The target is a DUF6841 domain-containing protein from Sphaerotilaceae, possibly one domain of it: MSLQEVQHFFERYEAAFNALDGDAVADLWHSPSGIAHDHDGVGAVTWWADEAPMRANHLALCDIYRKAGFHRTVGRLVDHHDLGLNQSTALMDWTIERQDGSTLQRFHTHYHLMRGAAGPKVLMCAAYEENIAEMKNHAAE

The starting design is a 72-residue minibinder: SEQEEALAEGVREMVEEMSPEEREDDAREIMDIYRNNQLSPEVKEQLIIVIAAIIEVSGDDDLLEELEELLQ

This is the structural model for those sequences.
């Protein structure tokens, strides 16, 4: 997928999260789909073979952010890699802000996007532990 | 973790302005989401952080007991 298609996808993804609309977020994910993440020092996978559990997960995530004082998120596309016509990887830098403009959370997520019959959607993402010591050194400017 | 502490702090700030009844309703709502859905371990952990933060502000011993039962 081209850079422009990837940018447009994440504009839609950002807008869905900014509405805290878990159904709109879930509509941007494939069924099946999943998450690779860190758990107890090793990699682990959550894989949703069916649509309903995937949707429930995104609804719950939006409820969590609503309870935590989410005001808005800003995504920056850090990098992308075309995997032929219908696939791409993307690294996103997400900043979640409170109403007063302070940062609630900031993190990176890596995505595997695939264009299916209904257009581009997330097939899988990586939620991972970042090197906090290295990040603090860069942020302390 | 820093991400988990930021989440907990956000929740505490949000529920500080709530009534005891609103805090109770929010905590039980999140407990129901935790019980009734196949969720990623990350989302399940974050739900627990939300519940624990509400209970910390509320000081409600009944909610704490419910959380302990949820986690067995």
């Amino acid at each position: 997928m081209s850079l422009q298609e990837v940018q447009h996808f994440f504009e839609r993804y950002e807008a869905a999260f900014n509405a805290l609309d878990g159904d709109a977020v879930a509509d941007l994910w494939h069924s099946p789909s999943g998450i690779a993440h860190d758990h107890d020092g090793v990699g682990a996978v959550t894989w949703w073979a069916d649509e309903a559990p995937m949707r429930a997960n995104h609804l719950a995530l939006c409820d969590i952010y609503r309870k935590a004082g989410f005001h808005r998120t800003v995504g920056r596309l850090v990098d992308h890699h075309d995997l032929g016509l219908n696939q791409s990887t993307a690294l996103m830098d997400w900043t979640i802000e409170r109403q007063d403009g302070s940062t609630l959370q900031r993190f990176h997520t890596h995505y595997h996007l695939m264009r299916g019959a209904a257009g581009p959607k997330v097939l899988m993402c990586a939620a991972y532990e970042e090197n906090i010591a290295e990040m603090k050194n860069h942020a302390a400017e | 973790s820093e991400q988990e502490e930021a989440l907990a702090e956000g929740v505490r700030e949000m529920v500080e302005e709530m009534s005891p009844e609103e805090r109770e309703d929010d905590a039980r709502e999140i407990m129901d989401i935790y019980r009734n859905n196949q969720l990623s371990p990350e989302v399940k952990e974050q739900l627990i952080i939300v519940i624990a933060a509400i209970i910390e502000v509320s000081g409600d011993d009944d909610l704490l007991e419910e959380l302990e039962e949820l986690l067995q």

The site combines a target helix, with contact residues from Pro53 to Ala68, and nearby strands and loops bearing His37, Thr46, Arg98 and Gln105. The binder's first helix sets Leu7, Val11 and Met14 around target Ala68, while its second brings Asp26, Glu29 and Ile30 to target Lys67. A binder loop containing Ser40 lies by target Asn57, and the third helix rests Gln46, Leu47 and Val50 against target Ile64.

All structures here, and every gain, loss or lack of change, come from computation rather than measurement. Each variant is compared with the baseline, the best design up to that point, which at first is the starting design.

D26S is expected to reduce affinity sharply. Asp26, in the binder's second helix, lies against target Lys67 and forms a salt bridge with it. Serine is shorter and uncharged, and only grazes the lysine, so the lost charge pairing is a likely cause. Binder Ile33 also loses touch with target Ala60 and Asp63.

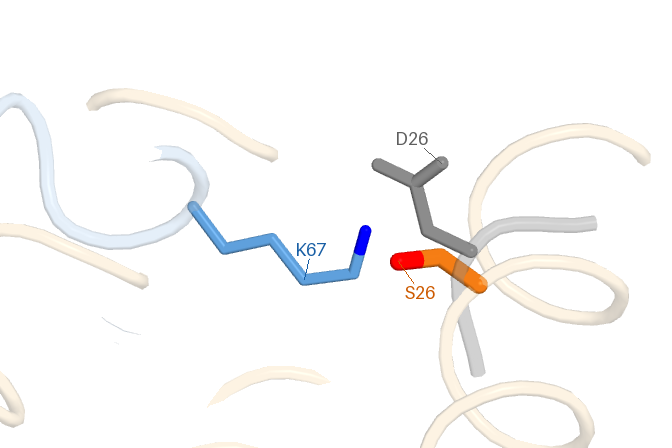
D26S beside target Lys67, with the old side chain in gray, the new one in orange and the target's residues in blue. These views use one predicted model apiece and draw its polar contacts as dashes; a bond that most other predictions lack is treated as absent in the text.

L7E is expected to hurt a great deal. Leu7 on the first helix covers target Ile64 and Ala68, both nonpolar. The glutamate lies instead against target Leu104 and Gln105, hydrogen bonding to the latter. That bond apparently cannot compensate for replacing hydrophobic contact with a charged group that is costly to strip of water.

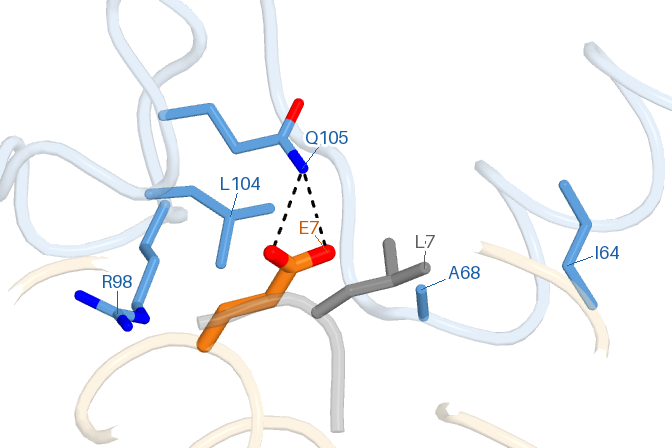
L7E among target Ile64, Ala68, Arg98, Leu104 and Gln105.

With D26P, a large drop in affinity is expected. Like serine, proline gives up the salt bridge and keeps only a faint contact with target Lys67. It may also strain the second helix, but the lost carboxylate is what the two replacements share.

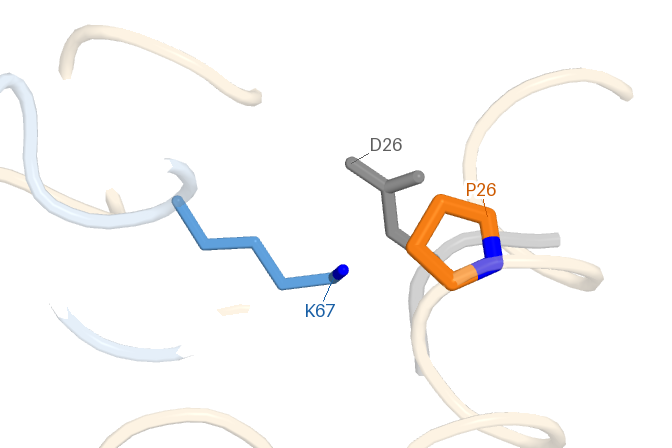
D26P next to target Lys67.

P41I/E42G is expected to enhance affinity, and becomes the baseline. At the start of the third helix, Pro41 touches target His37, whereas isoleucine extends to His39 as well. Position 42 is peripheral either way, with glutamate skimming target Ala127 and glycine skimming His37. Nearby, binder Ser40 gains contact with target Trp48. Broader coverage of the target's strands is a plausible explanation, though this variant alone cannot divide the credit between its mutations.

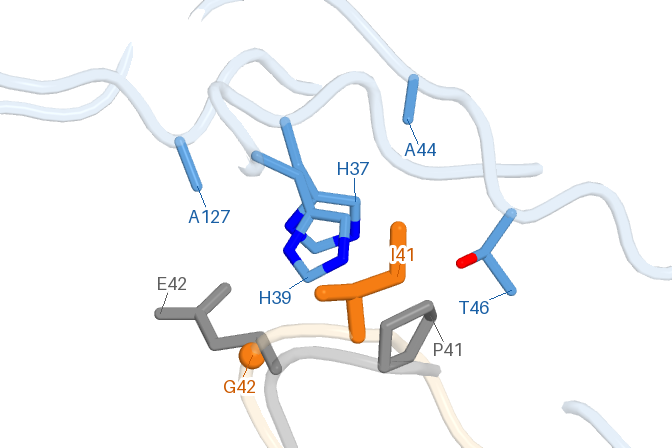
P41I/E42G with target His37, His39, Ala44, Thr46 and Ala127.

M14Q is expected to leave affinity about the same, and is not kept. In the baseline, Met14 on the first helix touches target Lys67 and Gly69, where the target helix ends. Glutamine is similar in length and keeps both contacts, which suggests that this edge accepts a polar side chain. The salt bridge from binder Glu29 to Lys67 disappears without evident cost.

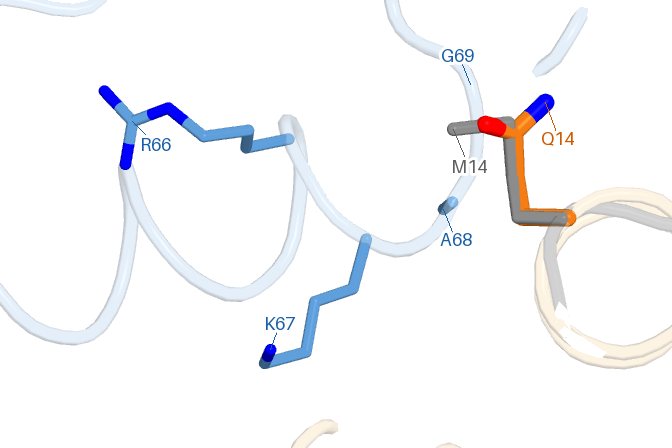
M14Q alongside target Arg66, Lys67, Ala68 and Gly69.

V11D is expected to hurt badly. Val11, a turn along the first helix from Leu7, sits against the methyl group of target Ala68. Aspartate hardly reaches it, and Leu7 comes away from target Ile64 and Ala68 too. A charge here seems to unsettle the whole nonpolar patch.

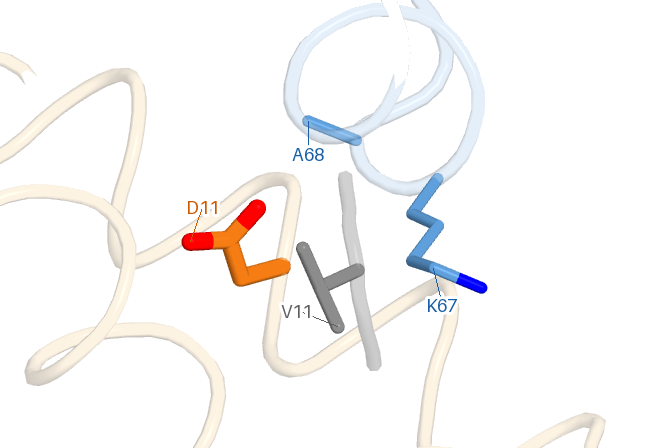
V11D near target Lys67 and Ala68.

For E9D, no real change in affinity is expected, and the baseline keeps Glu9. This first-helix residue makes only glancing contact with target Arg98, and so does the aspartate. Shortening a marginal side chain while preserving its charge probably leaves little to gain or lose.

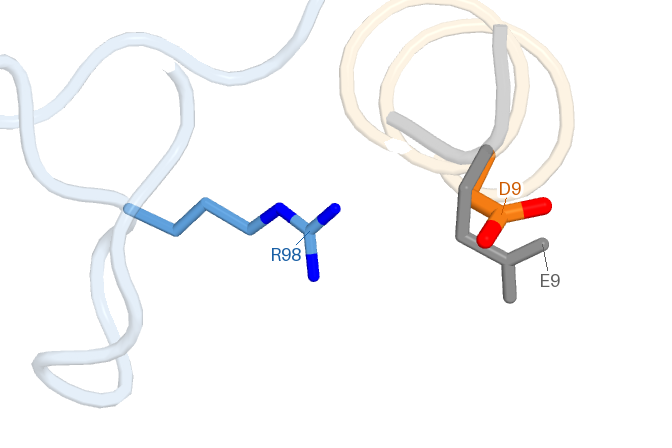
E9D and target Arg98.

L47P is expected to reduce affinity severely. Leu47 lies within the third helix and meets target Ile64; with proline there, the binder cannot be placed on the target with confidence. Proline removes much of the hydrophobic side chain and the backbone NH that a helix needs, so the damage may involve the binder's fold as well as the contact.

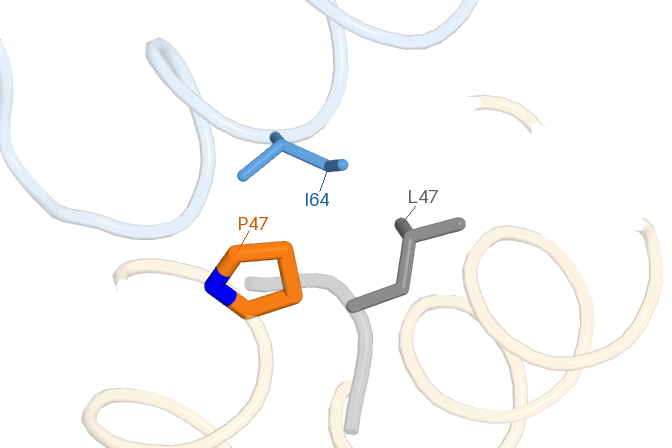
L47P at target Ile64.

Q3N is expected to help, and is carried forward. Near the binder's N-terminus, Gln3 hydrogen bonds to the backbone of target Arg106. Asparagine keeps that bond, lies against target Gln105 and Glu129, and adds a hydrogen bond to Glu129. Binder Ala6 also settles against target Leu104. The shorter amide appears to fit this polar spot more closely.

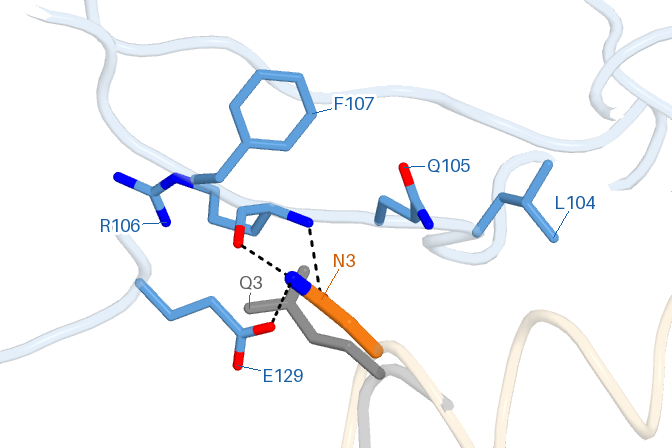
Q3N with target Leu104, Gln105, Arg106, Phe107 and Glu129.

Q38M is expected to neither help nor hurt, so Gln38 stays. This binder loop residue touches target Pro53 and hydrogen bonds through its backbone to target Trp48. Methionine does the same, as makes sense for a bond that needs no particular side chain. Binder Asn3 loses its contact with target Glu129 here, a hint that this bond alone does not explain the value of asparagine.

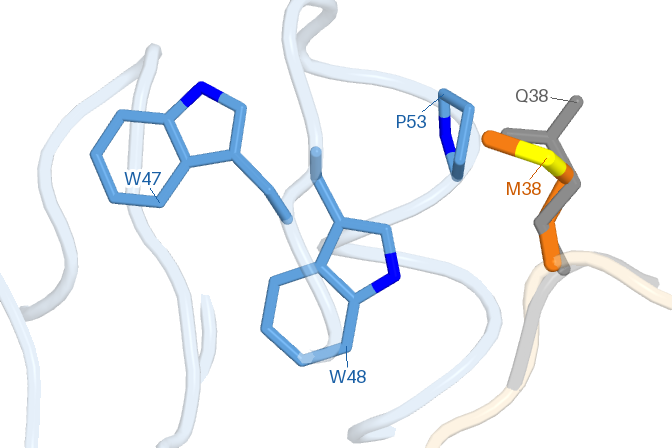
Q38M beside target Trp47, Trp48 and Pro53.

A steep loss of affinity is expected for N3A/V11F. Alanine has no lasting contact with the target, abandoning the bonds Asn3 makes to Arg106 and Glu129. Phenylalanine at binder position 11 meets target Lys67 in place of Ala68, and the binder shifts on the site, with Leu7 leaving target Ile64. The missing amide, the bulky ring or both could be responsible.

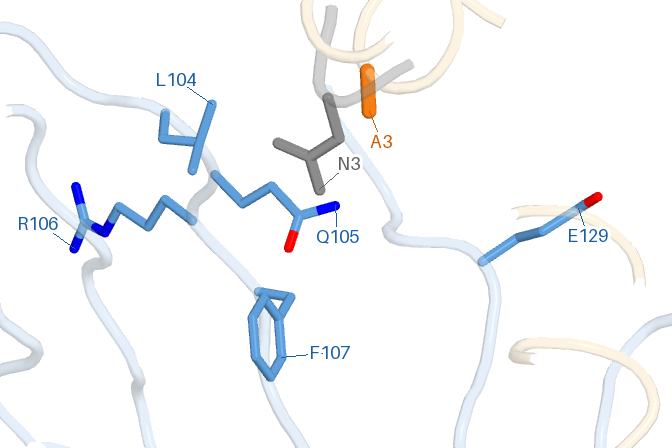
The N3A mutation with target Leu104, Gln105, Arg106, Phe107 and Glu129.

N3Y is expected to hurt considerably. Tyrosine lies against target Tyr65, Leu104 and Gln105, but makes neither of the asparagine's bonds to the Arg106 backbone and Glu129. Binder Gln46 also loses its hydrogen bond to target Gln105. Added bulk seems a poor substitute for a well-placed amide.

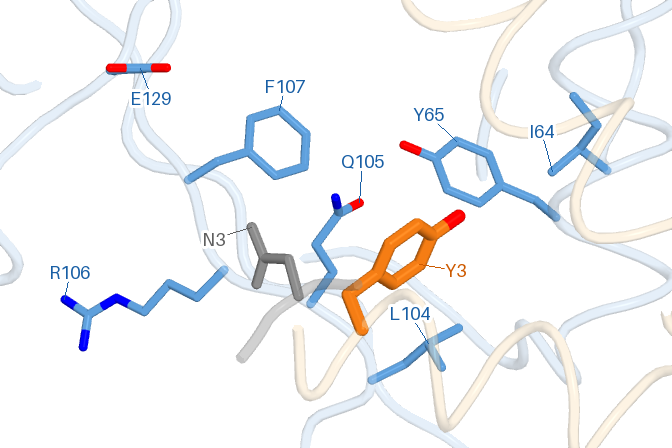
N3Y among target Ile64, Tyr65, Leu104, Gln105, Arg106 and Glu129.

I41P is expected to reduce affinity. It restores the original proline while keeping Gly42, and so isolates position 41. Ile41 touches target His37 and His39 and makes a backbone hydrogen bond to target Thr46. Proline, which has no backbone NH to donate, retains only His37, and binder Ser40 parts from target Trp48. This supports a role for isoleucine in the earlier paired gain, while leaving the effect of Gly42 unknown.

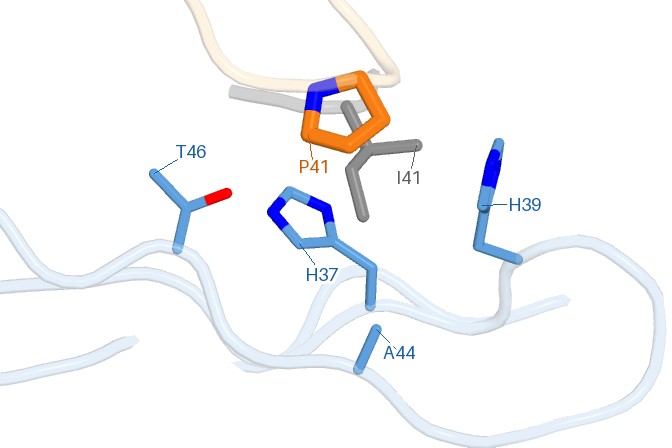
I41P with target His37, His39, Ala44 and Thr46.

N3K is also expected to hurt. Lysine might seem a natural partner for target Glu129, but it forms no salt bridge and merely brushes target Gln105 and Phe107. The hydrogen bonds of Asn3 go, as does the contact between binder Ala6 and target Leu104. Geometry seems to matter more here than complementary charge.

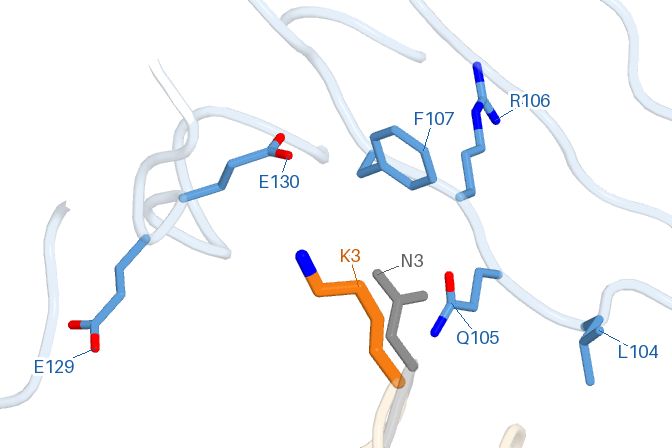
N3K near target Gln105, Arg106, Phe107, Glu129 and Glu130.

S40I is expected to reduce affinity drastically. Ser40, in the loop before the third helix, nestles against target Thr46 and Trp48 and hydrogen bonds to target Asn57 through both backbone and side chain. The isoleucine variant yields no reliable bound arrangement. A branched side chain without a hydroxyl probably crowds this spot and cannot satisfy Asn57.

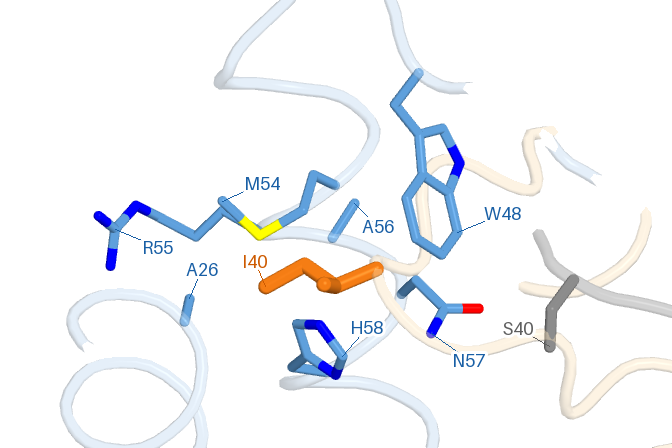
S40I, laid onto the earlier design's pose, with target Trp48, Met54, Ala56, Asn57 and His58.

E29L is expected to hurt. Glu29 on the second helix forms a salt bridge with target Lys67, whereas leucine finds no stable partner on the target. Binder Asn3 also loses target Glu129. Each of these contacts has disappeared in another variant without penalty, so they explain the result only in part.

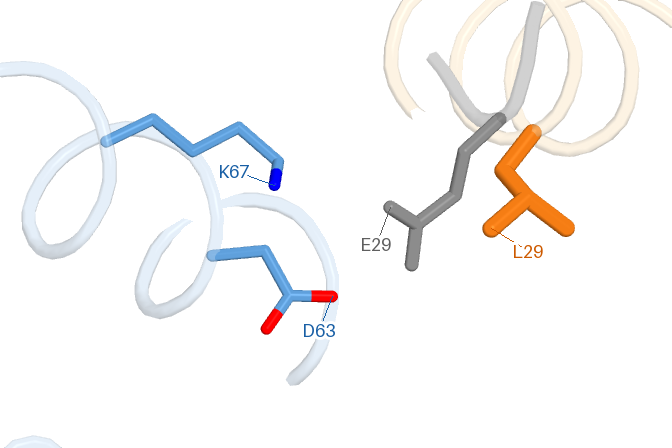
E29L beside target Asp63 and Lys67.

Lower affinity is expected from I30L/L39D. In the second helix, leucine touches target Lys67 just as Ile30 does. In the loop, Leu39 rests against target Asn57, but aspartate makes no persistent contact, and binder Asn37 and Gln38 lose their hold on target Ala56, Pro53 and Trp48. The contacts point toward the loop mutation, although neither is tested alone.

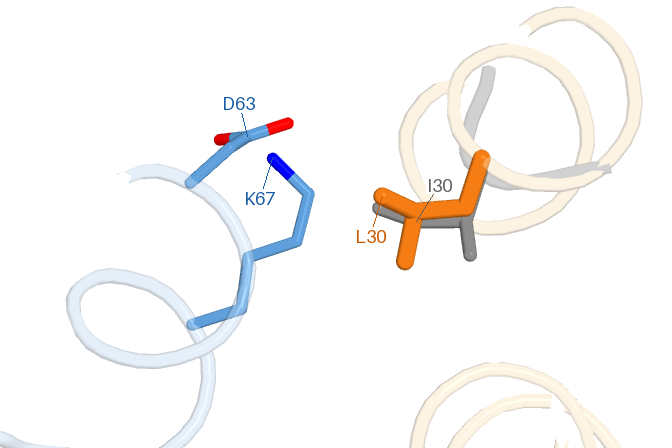
The I30L mutation with target Asp63 and Lys67.

I30F is expected to enhance affinity, and is adopted. Where Ile30 reaches only target Lys67, the phenylalanine ring spans Asp63, Ile64 and Lys67. It likely covers the isoleucine and the nonpolar stems of the charged residues together. The gain comes even though binder Leu7 trades target Ile64 for Ala68 and Glu29 gives up its salt bridge.

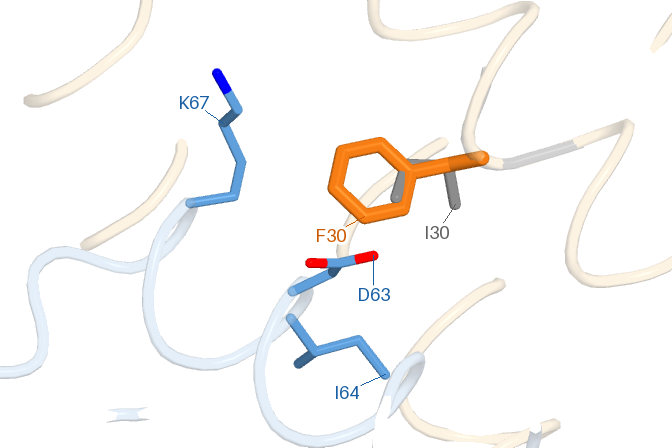
I30F against target Asp63, Ile64 and Lys67.

The best design overall carries Q3N/I30F/P41I/E42G. It is expected to bind far more strongly than the starting design, and its interface is predicted with confidence.

Its sequence is: SENEEALAEGVREMVEEMSPEEREDDAREFMDIYRNNQLSIGVKEQLIIVIAAIIEVSGDDDLLEELEELLQ

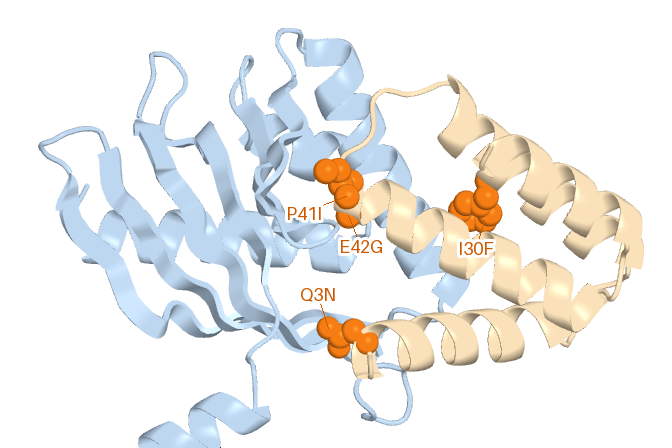
The final complex, with the target in pale blue, the binder in pale orange and the side chains that differ from the start as orange spheres.

The predictions favor a binder that covers the target helix around Ile64 and Ala68 with nonpolar side chains: leucine at binder positions 7 and 47, valine at 11 and the broad ring of phenylalanine at 30. Target Lys67 calls for an acidic partner, most clearly Asp26. Glutamate is also preferred to leucine at binder position 29, although its salt bridge comes and goes.

Around that patch, the predictions favor small, precisely placed polar groups. Binder Asn3 suits the target's Arg106 backbone and Glu129, and Ser40 suits target Asn57. Next to the serine, Ile41 offers a side chain for target His37 and His39 and a backbone bond to Thr46. Binder positions 9, 14 and 38 accept the replacements tried and look less demanding.

The changes to avoid are negative charge at binder positions 7 and 11, proline at 26, 41 or 47, loss of the carboxylate at 26, tyrosine or lysine at 3, and a bulky hydrophobic residue at 40. Ala3, Phe11, Leu30 and Asp39 appear only in pairs that are expected to hurt, so their individual effects remain uncertain.